# Editing a nanobody against an Adhaeribacter DUF5329 domain-containing protein

Target: MHKLFTFTFALLLTGWSQQVMAQQGKTGGIKPATVSARKLTEDQKIEHLINYIRGLEGATFIRNGSEYSAKAAAEHLELKRKNAGSRIKTARQFIDNLASESSMSGKKYQIRMKEGKTYFSRELLLKELERIEK

Starting nanobody: QVKLEESGGGLVQAGGSLRLSCAASGRTSSIYEVGWFRQTPGKERELVAAIDLIEDTTHYADSVKGRFTISRDNAKSTVYLQMNSLKPEDTAVYYCAALAKGDLGKYWGPGTQVTVSS

Modelled complex:
Amino acid sequence: MHKLFTFTFALLLTGWSQQVMAQQGKTGGIKPATVSARKLTEDQKIEHLINYIRGLEGATFIRNGSEYSAKAAAEHLELKRKNAGSRIKTARQFIDNLASESSMSGKKYQIRMKEGKTYFSRELLLKELERIEK
Amino acid sequence: QVKLEESGGGLVQAGGSLRLSCAASGRTSSIYEVGWFRQTPGKERELVAAIDLIEDTTHYADSVKGRFTISRDNAKSTVYLQMNSLKPEDTAVYYCAALAKGDLGKYWGPGTQVTVSS
Repeated sequence: MHKLFTFTFALLLTGWSQQVMAQQGKTGGIKPATVSARKLTEDQKIEHLINYIRGLEGATFIRNGSEYSAKAAAEHLELKRKNAGSRIKTARQFIDNLASESSMSGKKYQIRMKEGKTYFSRELLLKELERIEK
Repeated sequence: QVKLEESGGGLVQAGGSLRLSCAASGRTSSIYEVGWFRQTPGKERELVAAIDLIEDTTHYADSVKGRFTISRDNAKSTVYLQMNSLKPEDTAVYYCAALAKGDLGKYWGPGTQVTVSS
């Protein structure tokens, strides 16, 4: 019978250091959730948002009056990001400049969820960005 | 830089046809979408047709569907707007616009007048 004693030695180290140091600034430092959120790079946030779109199974993406799958919408956003290059540095810039509306027409992107309710893409992406930054 | 130049505008009778050309020069391989806009006095420019040069998909305003066709010739770095069954309400200045890799704004041509007489 195998035991999770590998976990035990890791917990022991973590528990000892964290237990003592969590009550004081032990420096290596307890990193609160905000510090952990700072580990996400802006590129990682953008990648997550595109994958969030890709994962909306059964959703219909509406762009310039045409309908697209979640996979096609994610591929289109990847293309827009690649084409924008270094001008998009943050996840908020990605949402504001690339993922909210058609660069050609200015028409706002919409998502009709599988259940039938339609949202602006911007709404869903800002909410998801807020979620991963907590 | 991308430069755009429209041609093919002019005076035509209702029911007639015109073909507009949008010739691109400069960093033409960076262009990934081209649109045709039109503007009448006192109104904002409206998108008439667009072509996504990567996905090869097209979009048309409802007012021109079935009458206008956008197409491209990559060897000539040119996008066309074939305008059939023209109506007096199609009278406008027509502009082409392009989106290019690495830039957030549109490049615009200077525009070409289309006048459709009764």

The site on this DUF5329 protein included strand residue R63, helical residues L79 and N83, and loop residues N64, R87 and S103 to S105. The binder surrounded target M104 with E33, F37, L47, L99 and K106, while its CDR2 met R63 and its CDR3 reached N83 and R87.

All structures and binding changes were computed, not measured. Numbering is sequential along each chain, rather than by an antibody scheme. Each round started from the parent, the best design so far, which only an improved variant replaced.

## Round 1: L99->T

The model said L99->T weakened the interface. In CDR3, leucine had rested against target S103 and M104. The smaller, more polar threonine may have covered them less well, but the variant could not be placed reliably.

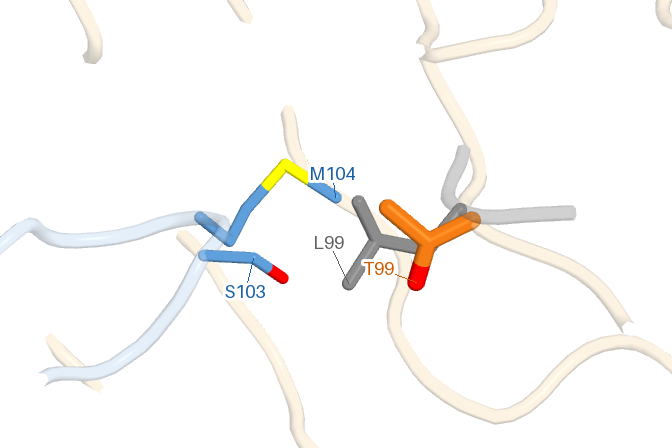
L99->T beside target S103 and M104, with the old side chain gray, the new one orange and target residues blue. Each close-up shows one of several predicted models, with close polar atoms joined by dashes; a bond that most other predictions lack is treated as absent in the text.

## Round 2: L99->R and D103->K

With L99->R and D103->K, the complex was predicted to form far less readily. These CDR3 swaps put a charge where leucine had met target M104 and reversed the charge paired with target R87. Either could have hurt, and no dependable structure emerged.

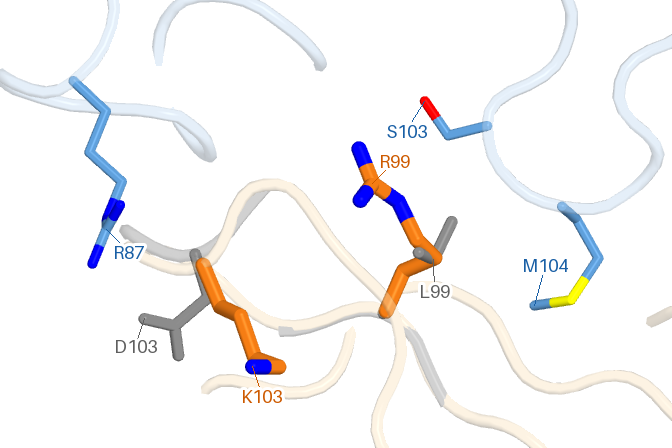
L99->R and D103->K laid onto the parent's pose, with target R87, S103 and M104.

## Round 3: G35->W

Predicted affinity after G35->W was severely compromised. This CDR1 glycine had just grazed target M104. Tryptophan probably crowded that space, although the variant's pose was too uncertain to tell.

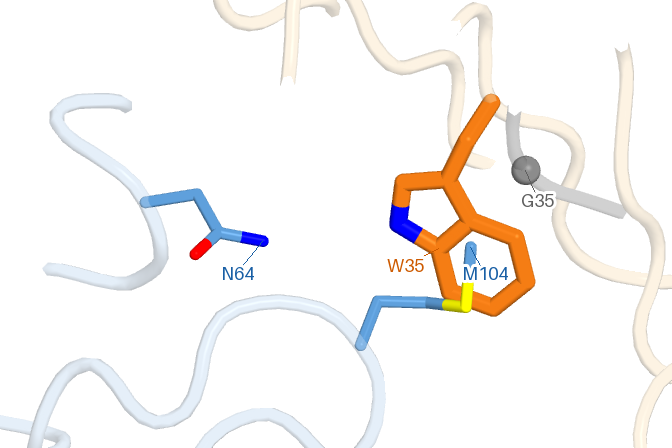
G35->W with target N64 and M104.

## Round 4: E55->Y

Due to E55->Y, the modelled interaction was reinforced, and this variant became the parent. The CDR2 residue traded its salt bridge to target R63 for packing against Y68 and A72 and a hydrogen bond to E75, a combination suited to tyrosine's ring and hydroxyl. Binder E33 took over the R63 bridge, and binder Y32 shifted from target N83 to L79.

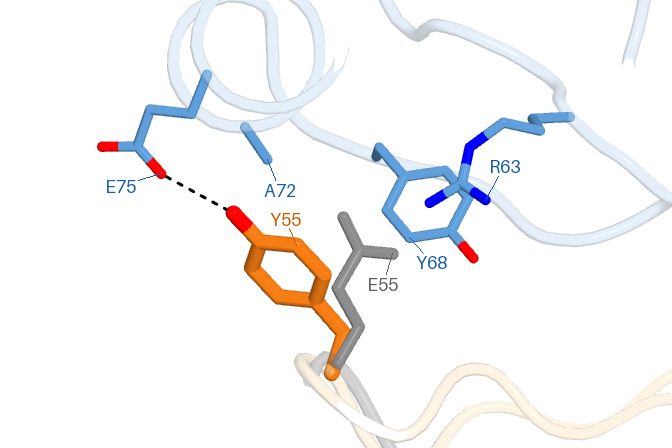
E55->Y with target R63, Y68, A72 and E75, the old binder laid onto the new pose.

## Round 5: H59->Y and D103->Q

The sequence containing H59->Y and D103->Q was predicted to bind about as tightly as the parent, which stayed. In CDR2, tyrosine lost histidine's hydrogen bond to the target N64 backbone but lay against N64 and K107, perhaps an even trade. Binder position 103 only brushed target N83, before and after.

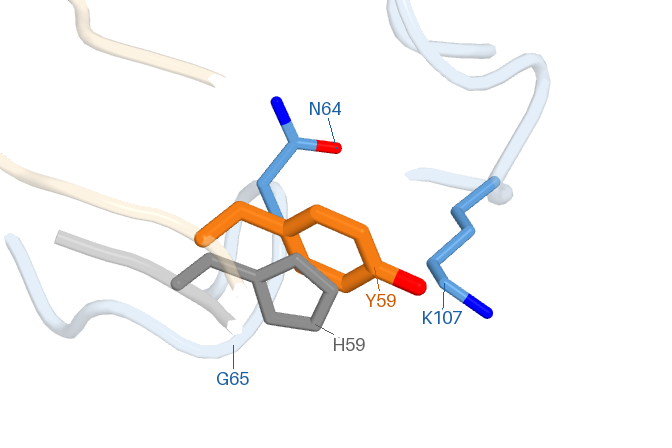
H59->Y with target N64, G65 and K107.

## Round 6: L53->F

According to the model, L53->F weakened the interface. Neither CDR2 side chain held a lasting target contact, so the effect was probably indirect. Binder Y55 left target Y68 for H76, and binder E33 lost its hydrogen bond to target N64.

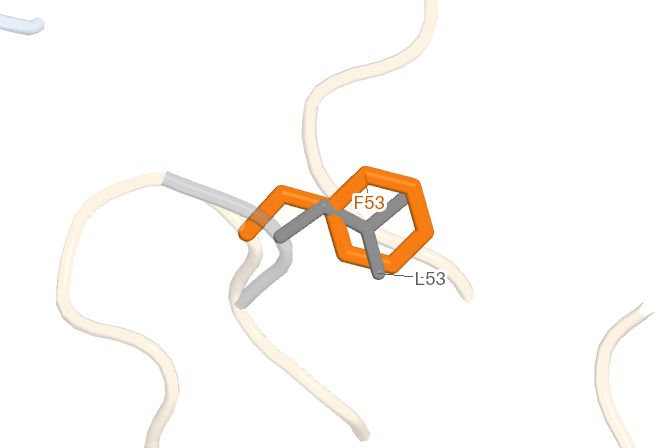
L53->F, the old binder laid onto the new pose, with no target residue near enough to draw.

## Round 7: V34->A and T57->S

After V34->A and T57->S, the complex was expected to form much less readily. Serine kept CDR2's hydrogen bond to target Y68, and alanine in CDR1 skimmed target M104 as valine had. Hydrogen bonds to target N64, S66 and N83 were lost elsewhere, perhaps because smaller side chains supported the loops less well.

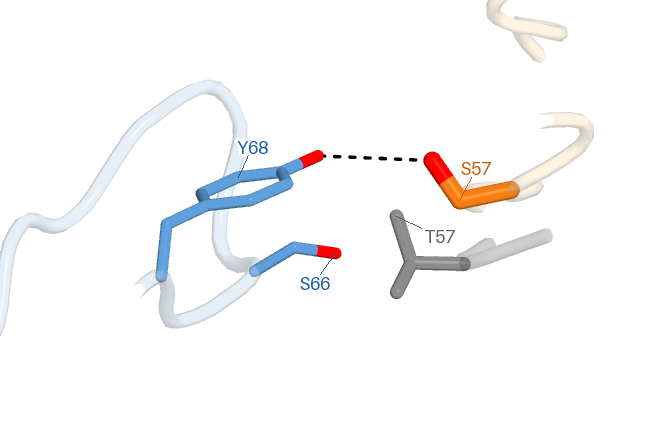
T57->S with target S66 and Y68.

## Round 8: A50->V and D52->Y

Computed affinity for A50->V with D52->Y was compromised. In CDR2, D52 had formed a salt bridge with target R63 and a hydrogen bond with Y68, and tyrosine made neither. Binder E33 also lost R63. Lost charge pairing was a plausible cause, though the valine, still only grazing target M104, could have contributed.

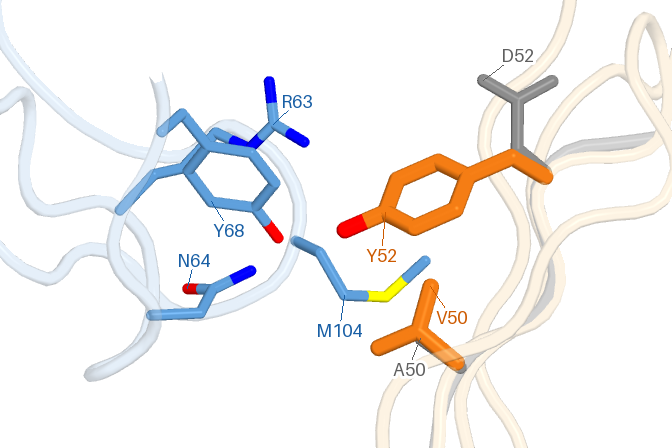
A50->V and D52->Y with target R63, N64, Y68 and M104, the old binder laid onto the new pose.

## Round 9: L99->F

Due to L99->F, the predicted interaction was undermined. Phenylalanine still lay against target S103 and M104, but binder E33 lost its bridge to target R63. The larger ring may have disturbed its neighbors.

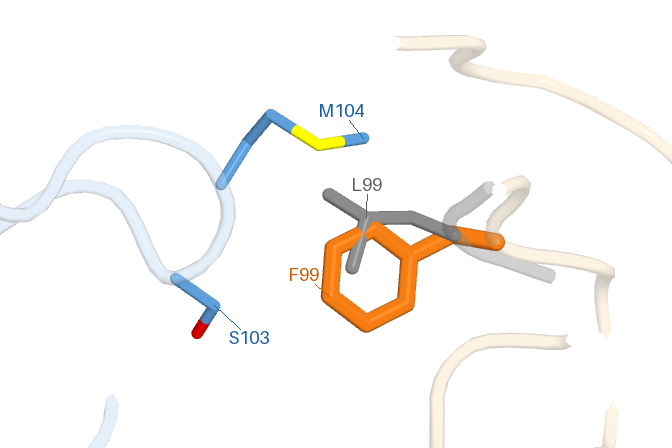
L99->F with target S103 and M104.

## Round 10: L99->N

The sequence containing L99->N bound far more loosely in the model. Asparagine hydrogen-bonded to target S103 but gave up leucine's packing against S103 and M104. A polar bond was apparently a poor substitute for hydrophobic cover of the methionine.

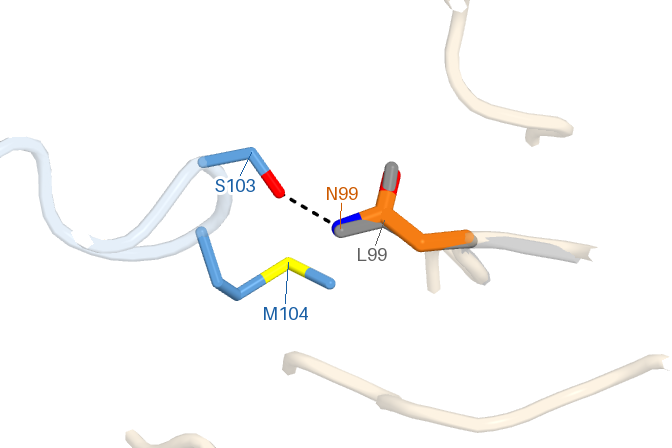
L99->N with target S103 and M104, the old binder laid onto the new pose.

## Round 11: D103->N

The model said D103->N strengthened the interface, and the swap was carried forward. In the parent, this aspartate no longer bridged to target R87, and both it and asparagine merely brushed target N83. The swap removed a charge while keeping the shape, but the contacts did not explain the gain.

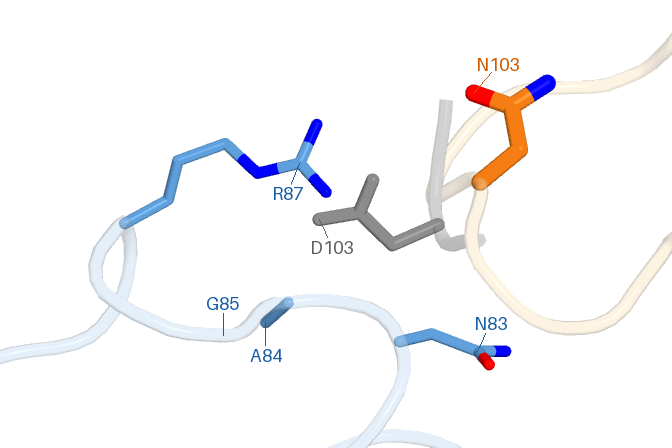
D103->N with target N83, A84, G85 and R87.

## Round 12: Y55->E

With Y55->E, the complex was predicted to form far less readily. Tyrosine's contacts with target Y68, A72 and E75 vanished, and glutamate only skimmed H76 and L79 without regaining its original bridge to R63. Binder E33 lost that arginine too.

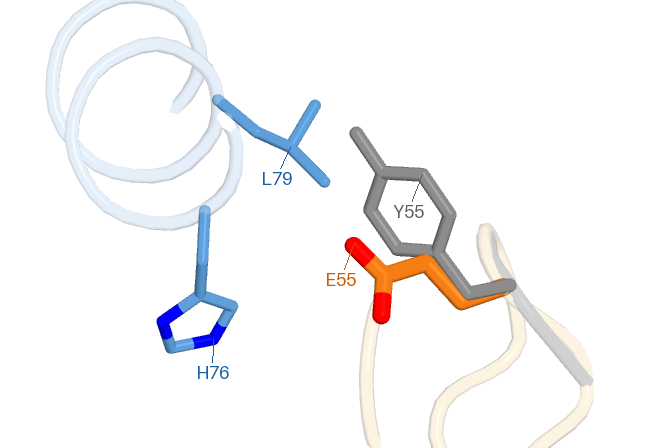
Y55->E with target H76 and L79, the old binder laid onto the new pose.

## Round 13: G35->Y and D52->N

Predicted affinity for G35->Y with D52->N was badly compromised, and no trustworthy pose emerged. Bulk near target M104 may again have been the problem, but the binder also lost an acid that had paired with target R63.

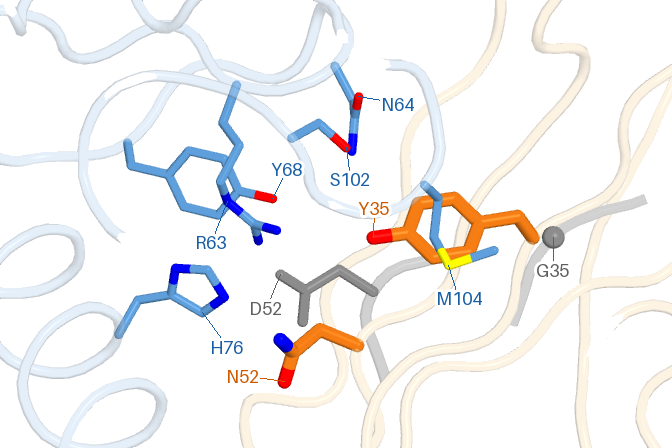
G35->Y and D52->N with target R63, N64, Y68, H76, S102 and M104.

## Round 14: I54->D

Due to I54->D, the computed interaction was undermined. This CDR2 isoleucine had lightly touched target L79, whereas aspartate found no stable partner. An unpaired charge near the interface may have been costly, and binder Y32 and E33 also lost hydrogen bonds to the target.

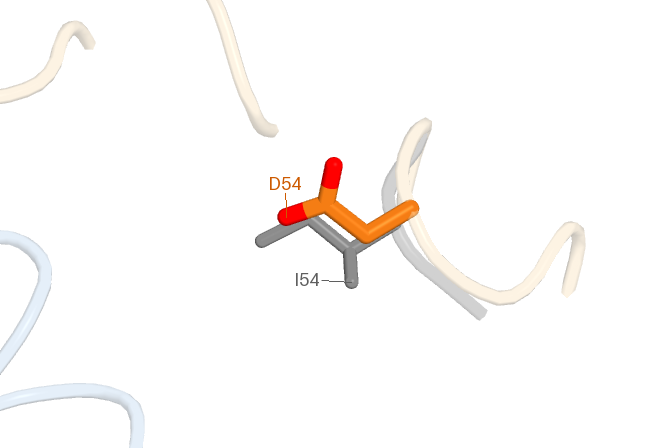
I54->D, the old binder laid onto the new pose, with no target residue near enough to draw.

## Round 15: I54->D and Y55->E

The sequence containing both I54->D and Y55->E was predicted to bind more tightly and became the parent. Binder D54 now hydrogen-bonded to target N83, while binder E55 bridged to target R63, hydrogen-bonded to H76 and leaned on L79. Binder G102 regained its backbone-to-backbone bond with target N83.

Each swap alone had set back this same parent. Together they seemed to favor an arrangement in which both acids found partners, so adding up their separate effects would have been misleading.

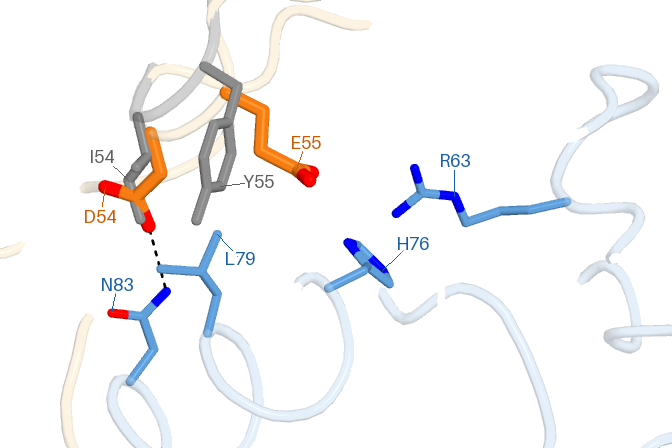
I54->D and Y55->E with target R63, H76, L79 and N83, the old binder laid onto the new pose.

## Round 16: L53->F and T58->I

In the model, L53->F with T58->I strengthened the interface, and both were kept. Neither CDR2 position made a persistent target contact before or after, leaving the gain unexplained. Since L53->F had hurt an earlier parent, either the changed surroundings or T58->I could have made the difference.

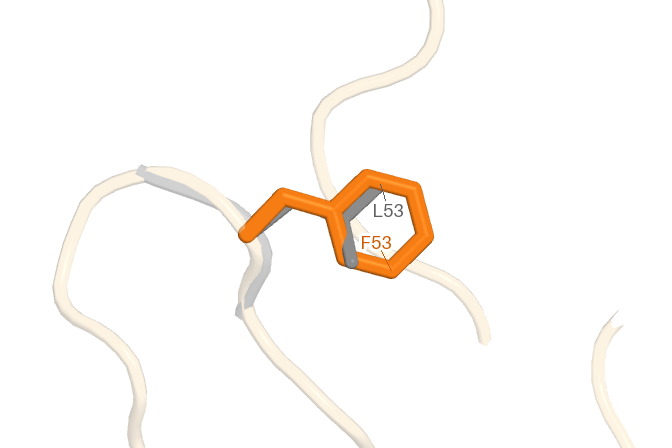
L53->F, with no target residue near enough to draw.

## Round 17: L99->I and L104->R

After L99->I and L104->R, the complex was expected to form much less readily. Isoleucine still met target S103 and M104. Binder L104 in CDR3 had nestled against target R87, I88 and N97, but arginine kept only R87, setting like charges together. Binder G102 also lost its hydrogen bond to R87. This cast suspicion on L104->R, though neither swap was tested alone.

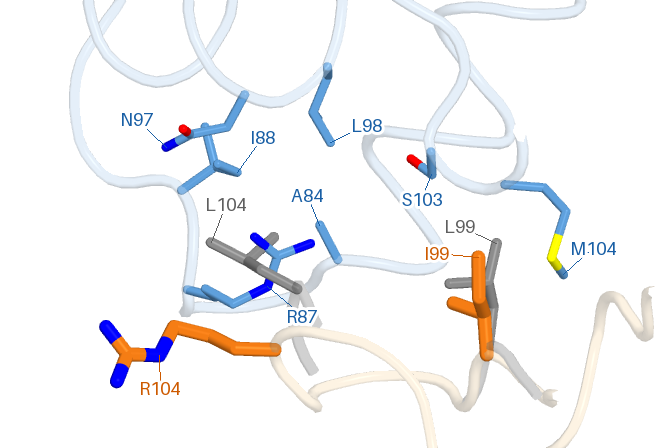
L99->I and L104->R with target A84, R87, I88, N97, L98, S103 and M104.

## Round 18: Y32->M

Due to Y32->M, the modelled interaction was greatly undermined. Methionine preserved this CDR1 position's packing against target N83, yet binder E55 lost its hydrogen bond to target H76 and its packing against L79. The rigid ring may have helped hold CDR2 in place.

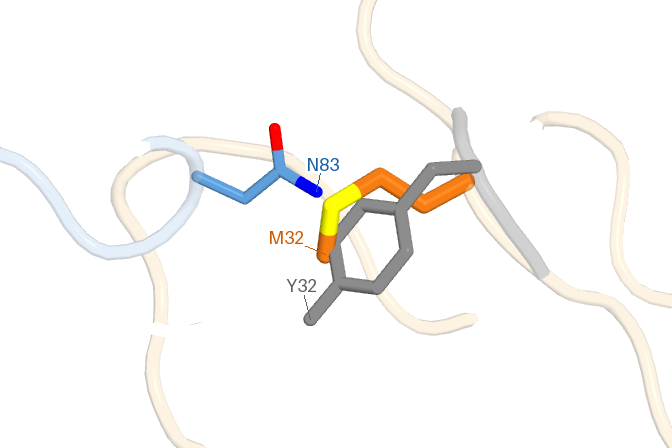
Y32->M with target N83.

## The resulting design

The best design came from round 16: QVKLEESGGGLVQAGGSLRLSCAASGRTSSIYEVGWFRQTPGKERELVAAIDFDEDTIHYADSVKGRFTISRDNAKSTVYLQMNSLKPEDTAVYYCAALAKGNLGKYWGPGTQVTVSS

It carried L53->F, I54->D, T58->I and D103->N, with position 55 back at glutamate. Its predicted binding was far better than the start's, and its interface was modelled with confidence.

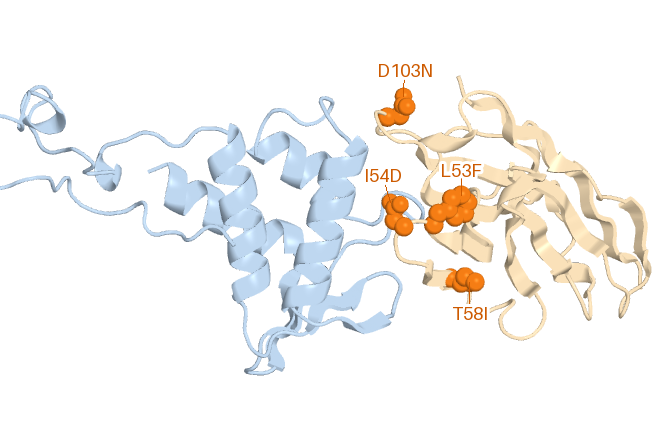
The whole final complex, target pale blue and binder pale orange, with side chains that differ from the start as orange spheres.

## What this target wants from a binder

The predictions favored a snug, largely hydrophobic enclosure for target M104, built from binder F37, L47 and L99 and flanked by E33 and K106. Leucine beat both polar and aromatic replacements at 99, and both variants with a large ring in place of G35 fared badly.

Around target N83 and R87, they favored binder Y32's ring, packing from K101, backbone hydrogen bonds from G102, and hydrophobic L104 reaching target I88 and N97. Neutral asparagine was preferred to an unpaired aspartate at binder position 103.

In CDR2, they favored D54 and E55 together, facing target N83, R63 and H76, while tyrosine suited position 55 when 54 was isoleucine. They argued against introducing either acid alone into that tyrosine design, stripping target R63 of acidic partners, or adding positive charges in CDR3 beside target M104 and R87.